The target was a bacterial protein containing the TPP-binding domain of a thiamine pyrophosphate enzyme. Its site was a mostly helical surface, with leucines and small residues flanked by polar and charged side chains.

Target sequence: MMKRDDFLTVLARHRKDEVVVAVYSAAQELIQIAPHPLNYTFTGAMGQGSSHALGLALGRPDKRVIVLDGDGSLLMNLGSLVTIAHAAPGNLLHCLCRNGSYETNGAVPIPNRDKLSFTALAAAAGYRQVHAVSALDEWDRRLPEFIRAQGPVFVDIEMERGASYPEDFERLYDPACRDAFRQALKDST

Starting minibinder, 84 residues: GPVVRMESLIPFQEGDDKFVRITLARTDDDGNVEEKTFTIKMAKGLNPFSELMQQIIRGLFEGAQAVDDDLEAIIRVLERLFGS

All structures were computer models, and every effect on binding was predicted from them rather than measured. Each round mutated the incumbent, the best design up to that point.

Round 1 changed leucine 52 to isoleucine, alanine 64 to arginine and alanine 66 to serine, and predicted binding was greatly reduced. All three lay in the binder's first helix, where Leu52 had rested against target Asn77, Ala64 had grazed target Gly55 and Leu56, and Ala66 had met target Tyr40. The variant could not be placed reliably. Arginine may have been too bulky, but no mutation could be singled out.

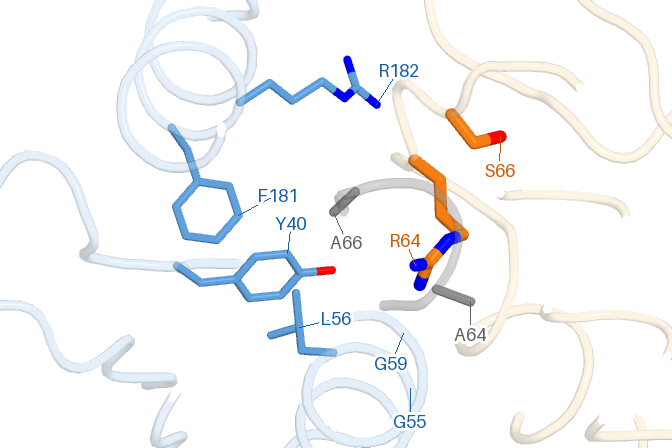
Alanine 64 to arginine and alanine 66 to serine, overlaid on the earlier pose near target Tyr40, Gly55 and Leu56, with old side chains gray, new ones orange and target residues blue. Dashes in these pictures mark polar contacts in a single prediction; a bond that most other predictions lack is treated as absent in the text.

In round 2, leucine 81 to arginine reduced predicted binding. From the binder's second helix, the leucine had packed against target Thr83 and Ala87. No dependable pose emerged for the variant, but a long, charged side chain probably suited those small residues poorly.

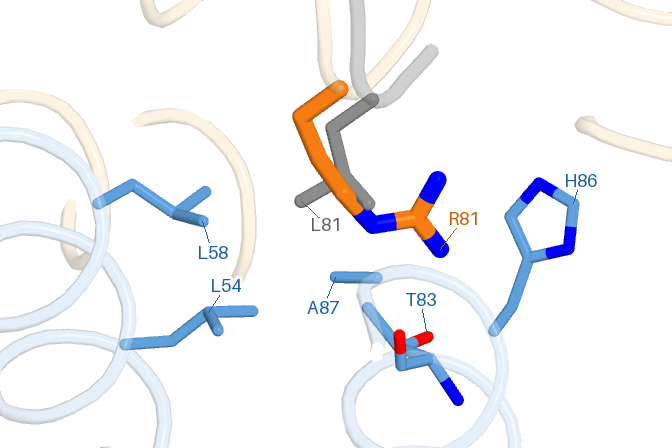
Leucine 81 to arginine, with target Leu54, Leu58, Thr83, His86 and Ala87.

Round 3 paired glycine 59 to alanine with alanine 66 to leucine, and the variant was predicted to bind more weakly. Binder Gly59 had brushed target Ser51 and His52, while Ala66 had sat on target Tyr40. Both mutations added bulk, which may have held the first helix off the surface, although the new arrangement was uncertain.

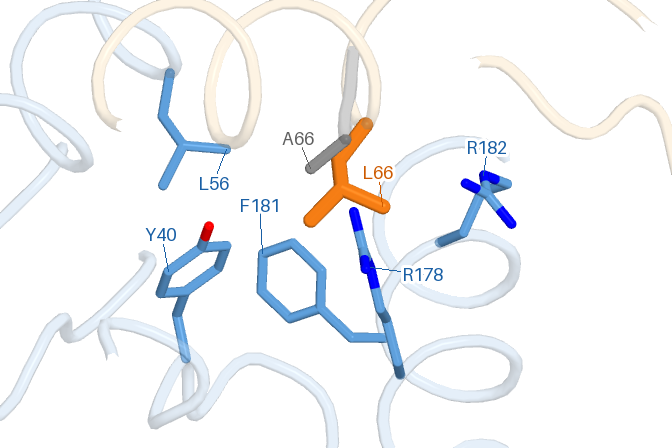
Alanine 66 to leucine, with target Tyr40, Leu56, Phe181 and Arg182.

Leucine 52 to phenylalanine, in round 4, reduced predicted binding. The leucine had leaned on Asn77 in a target loop, and the ring's contacts could not be established. A large, rigid aromatic group was perhaps awkward beside that polar side chain.

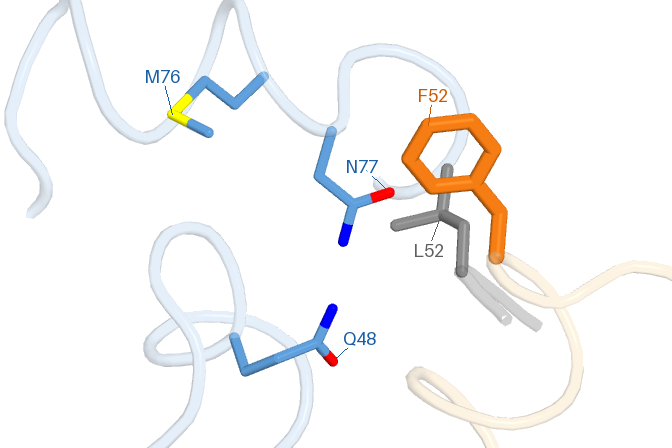
Leucine 52 to phenylalanine, with target Gln48, Met76 and Asn77.

Round 5 took leucine 60 to threonine, and predicted binding fell sharply. Binder Leu60, midway along the first helix, had covered target Leu54 and Gly55. The variant had no trustworthy pose, but burying a hydroxyl against this nonpolar patch was a plausible cost.

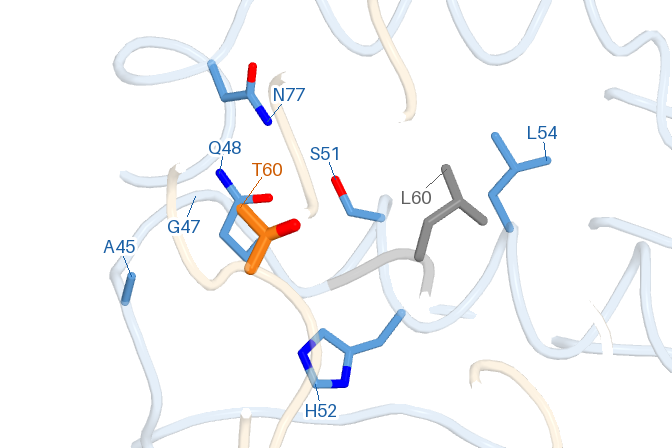
Leucine 60 to threonine, overlaid on the earlier pose near target Ser51, His52 and Leu54.

With isoleucine 56 to serine and glycine 63 to threonine, the round 6 variant was predicted to bind much more weakly. Binder Ile56 had packed against target Asn77 and made a backbone hydrogen bond to target Gln48. Binder Gly63 had lightly touched target Tyr40, His52, Gly55 and Leu56. The new interface was unresolved, and lost packing at 56, crowding at 63 or both could have been responsible.

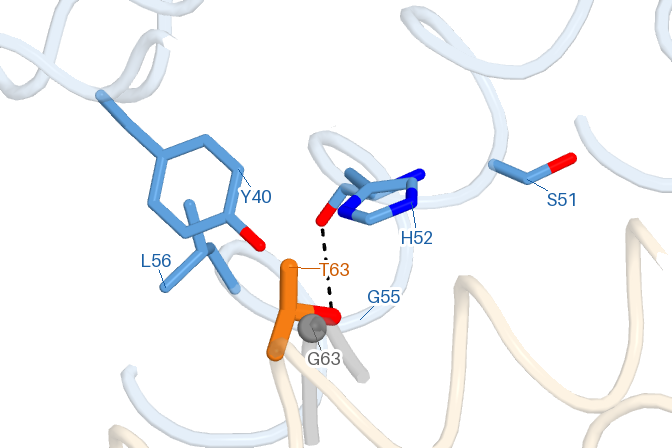
Glycine 63 to threonine, with target Tyr40, His52, Gly55 and Leu56.

Round 7 took leucine 60 to valine, and predicted binding was greatly improved. Where leucine had met target Leu54 and Gly55, valine met Ser51 and Leu54. Binder Gly1 and Pro2 gained backbone hydrogen bonds to target Asp179 and Arg182, respectively, while binder Ile56 lost its bond to target Gln48. The shorter side chain may have let the helix seat better. Threonine has nearly the same shape yet had fared badly, suggesting that nonpolar character mattered as well as size. This variant replaced the starting design as the incumbent.

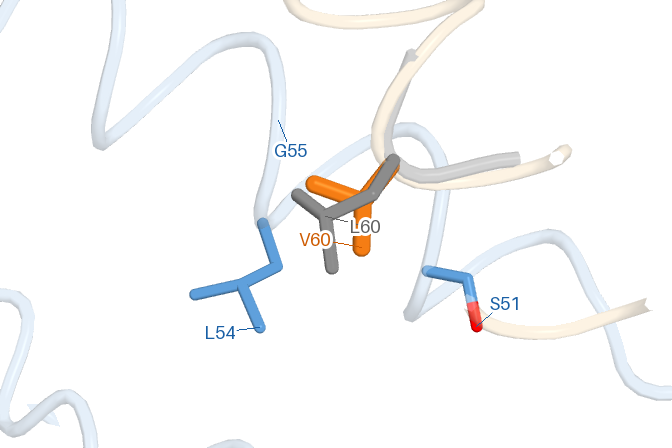
Leucine 60 to valine, with target Ser51, Leu54 and Gly55.

Round 8 combined valine 3 to serine, glycine 59 to alanine and glycine 63 to alanine, which greatly reduced predicted binding. Position 3, in the binder's first strand, lost a faint contact with target Arg178. Where the glycines had only skimmed the surface, Ala59 packed against target Gln48, Ser51 and His52, with a backbone hydrogen bond to the histidine, and Ala63 against target His52, Gly55 and Leu56. However, the bonds from binder Gly1 and Pro2 disappeared, as did the packing of Ala66 on target Tyr40. The added methyl groups may have gained local contact at the expense of the overall fit.

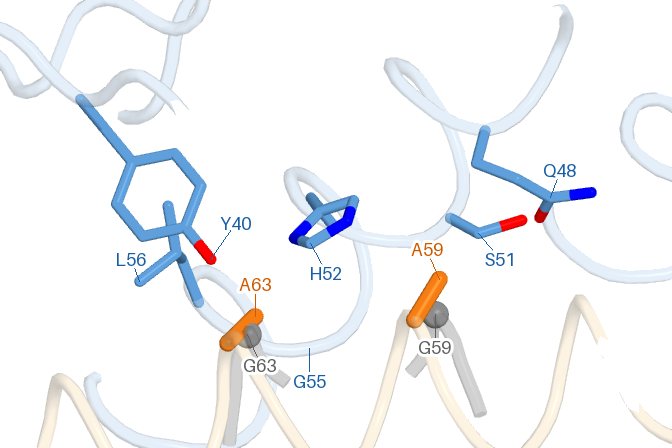
Glycine 63 to alanine and glycine 59 to alanine, with target Gln48, Ser51, His52, Gly55 and Leu56.

In round 9, glycine 63 to leucine, alanine 64 to glycine and valine 67 to threonine gave much weaker predicted binding. Binder Ala64 had rested on target Gly55, and binder Val67 among target Leu56, Gly59, Arg60 and Leu185. Without a reliable model of the complex, crowding at 63, a less stable helix at 64 and added polarity at 67 all remained possible causes.

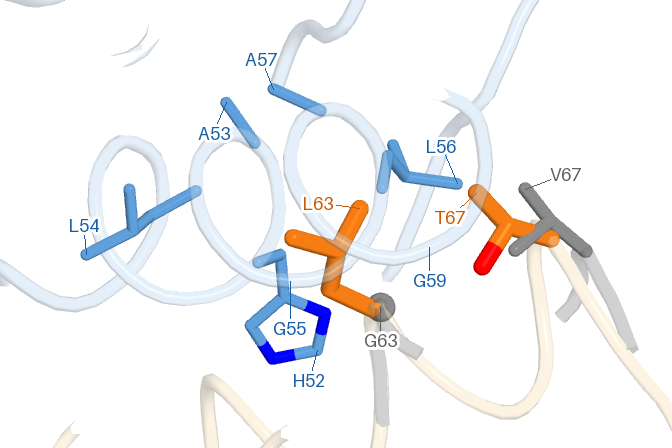
Glycine 63 to leucine and valine 67 to threonine, overlaid on the earlier pose near target His52, Gly55, Leu56 and Gly59.

Round 10 changed valine 4 to alanine, glutamate 62 to phenylalanine and alanine 66 to isoleucine. Predicted binding was strongly reduced. Binder position 4 made no lasting contact in either form, and position 62 stayed against target His52. Ile66 kept alanine's contact with target Tyr40 and backbone bond to Arg182, and added packing against target Leu56, Arg178, Phe181 and Arg182. Binder Ile56 reached target Ser80 and Thr83, and binder Asp69 formed a salt bridge with Arg182. Against those gains, binder Gln65 lost its hydrogen bonds to that arginine and Val67 left target Leu185. The contacts did not clearly explain so large a drop.

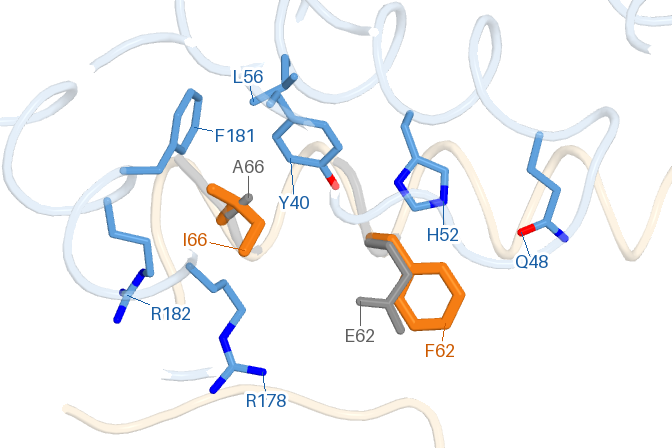
Alanine 66 to isoleucine and glutamate 62 to phenylalanine, with target Tyr40, His52, Leu56 and Arg182.

Glycine 59 to tyrosine and alanine 66 to aspartate, in round 11, greatly reduced predicted binding. The variant's placement was uncertain. Tyrosine probably lacked room where glycine had approached target Ser51 and His52, and aspartate put a charge where a methyl group had met target Tyr40.

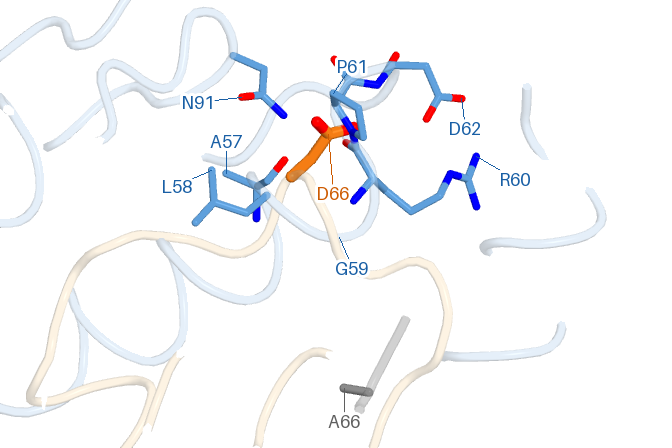
Alanine 66 to aspartate, overlaid on the earlier pose with target Leu58, Gly59, Arg60 and Pro61.

Round 12 tested glycine 63 to leucine alone, and the variant was predicted to bind far more weakly. It yielded no convincing pose. This mutation therefore sufficed for a large loss without its round 9 companions, probably because target Tyr40, His52, Gly55 and Leu56 left little space for a side chain.

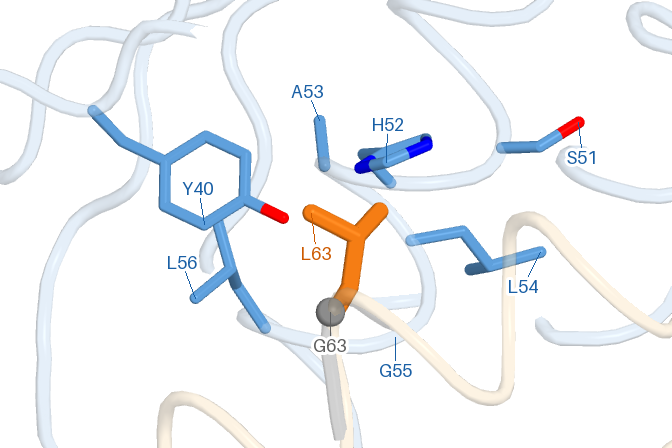
Glycine 63 to leucine, overlaid on the earlier pose near target Tyr40, His52, Gly55 and Leu56.

Round 13 paired lysine 36 to arginine with leucine 52 to serine, and the variant was predicted to bind more tightly. Position 36, in the binder's third strand, had no stable target contact before or after. Ser52 exchanged leucine's packing on target Asn77 for a backbone hydrogen bond to it. Binder Gln55 gained a backbone bond to target Gln48, and Ile56 gained packing against target Ser80 and Thr83. A small polar residue plausibly suited this polar edge, although serine was not tested alone. Both mutations joined Val60 in the incumbent.

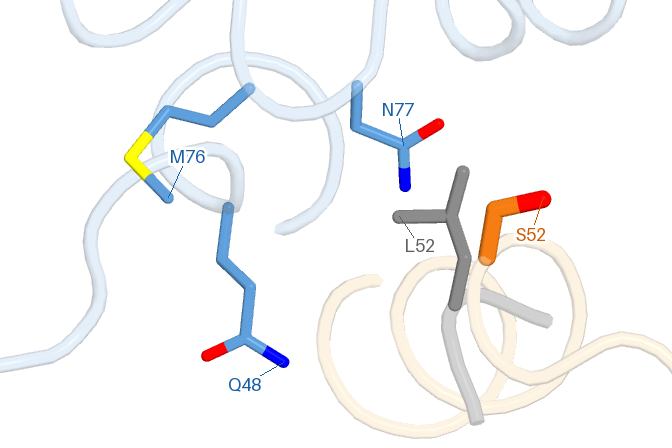
Leucine 52 to serine, with target Gln48, Met76 and Asn77.

In round 14, alanine 64 to methionine left predicted binding essentially unchanged. Alanine had just reached target Gly55 and Leu56, whereas methionine lay across target Gly55 and Gly59. Binder Ser52 gained a hydrogen bond to target Asn77, and Phe82 met target Thr83. Binder Pro2 lost its bond to target Arg182, and Val60 lost a backbone bond with target Ser51 and packing on Gly55, both present in the incumbent. Gains and losses apparently balanced, and the mutation was not kept.

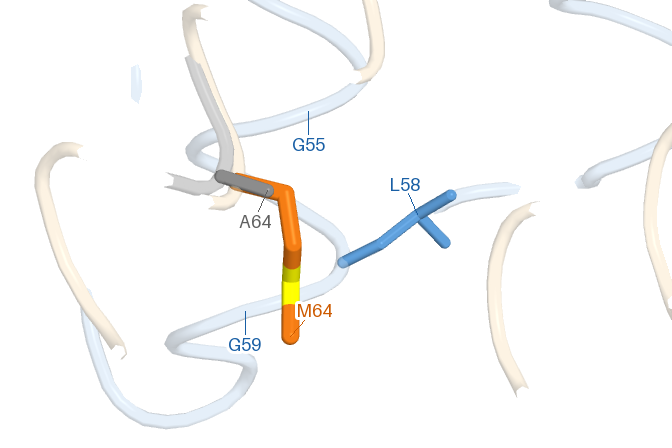
Alanine 64 to methionine, with target Gly55, Leu58 and Gly59.

Round 15 changed glutamine 65 to alanine, and predicted binding stayed about the same. The side-chain hydrogen bond to target Arg182 vanished, as did the packing of binder Val60 on target Gly55, but the backbone bond to Arg182 persisted. The amide seemed to contribute little, as is common where water competes for a hydrogen bond. The incumbent stood.

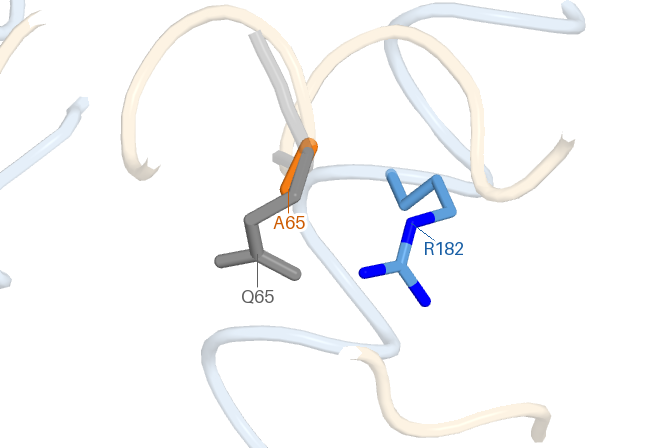
Glutamine 65 to alanine, with target Arg182.

Glycine 59 to serine, in round 16, reduced predicted binding. Serine pressed against target Gln48, Ser51 and His52, which glycine had only grazed, and hydrogen-bonded to Gln48. Binder Ala64 also settled on target Gly55. However, binder Ser52 and Gln55 lost their backbone bonds to target Asn77 and Gln48, and Ile56 lost its packing on Asn77. Even a small side chain here appeared to displace the preceding turns of the helix.

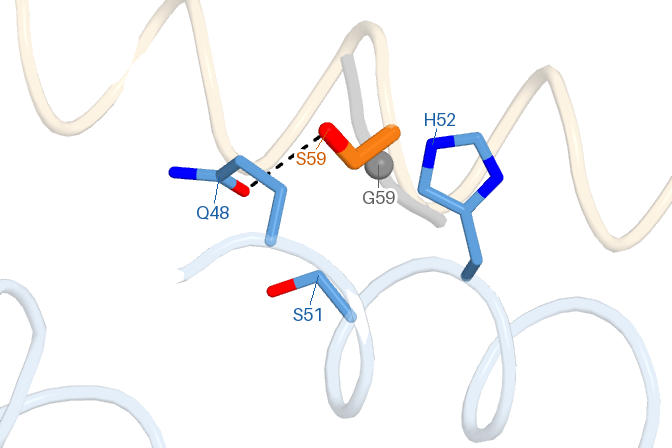
Glycine 59 to serine, with target Gln48, Ser51 and His52.

Round 17 combined glutamate 34 to aspartate, glutamine 65 to serine and leucine 81 to alanine, and predicted binding was improved. Binder strand position 34 had no steady contact either way, and Ser65 kept only the backbone bond to target Arg182. Leu81 had packed against target Leu54, Leu58, Thr83 and Ala87, whereas alanine merely brushed these and His86. Binder Ala43 gained packing on target His86, Arg80 gained packing on target Leu58, and Ser52 gained a hydrogen bond to target Asn77. Binder Pro2 and Val60 lost the same contacts as in round 14. The smaller residue at 81 may have let its neighbours approach, but the mutations were not separated. All three were kept.

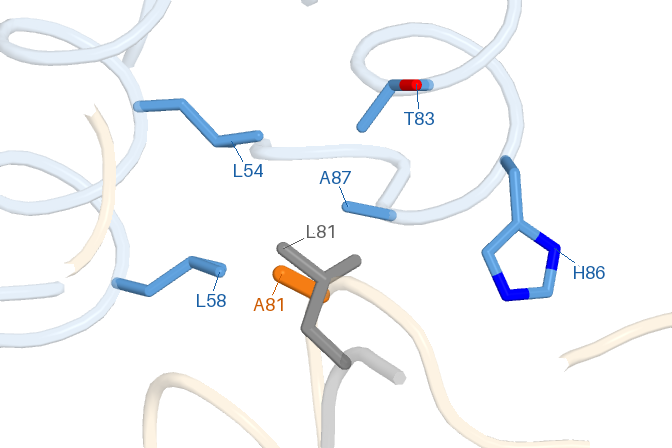
Leucine 81 to alanine, with target Leu54, Leu58, Thr83, His86 and Ala87.

That variant was the best overall and was predicted to bind much more tightly than the start, with a confidently modelled interface. It carried Asp34, Arg36, Ser52, Val60, Ser65 and Ala81.

Final sequence: GPVVRMESLIPFQEGDDKFVRITLARTDDDGNVDERTFTIKMAKGLNPFSESMQQIIRGVFEGASAVDDDLEAIIRVLERAFGS

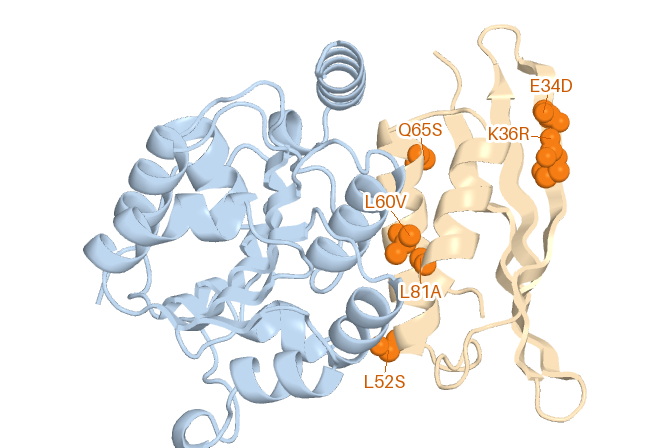
The final complex, with the target pale blue, the binder pale orange and side chains that differ from the start as orange spheres.

For this target, the predictions favored a binder whose first helix lay close against the surface. The clearest preference was for compact, nonpolar valine at 60, against target Ser51 and Leu54, over leucine or threonine. Glycine was favored at binder positions 59 and 63, where every variant with a side chain fared worse. Nonpolar packing also came from Ile56 on target Asn77, Ser80 and Thr83, Ala66 on target Tyr40, and Val67 near target Leu56 and Leu185, although these were only mutated in combinations.

Around that core, the best design had small polar serine at 52 beside target Asn77, backbone bonds from 65 and 66 and a salt bridge from Asp69 to target Arg182, and second-helix packing on target Leu58 and Thr83 around a small Ala81. Binder position 64 tolerated methionine, and 65 did not need its amide. The predictions disfavored phenylalanine at 52, arginine at 81, and added bulk that made local contacts while disturbing the rest of the interface.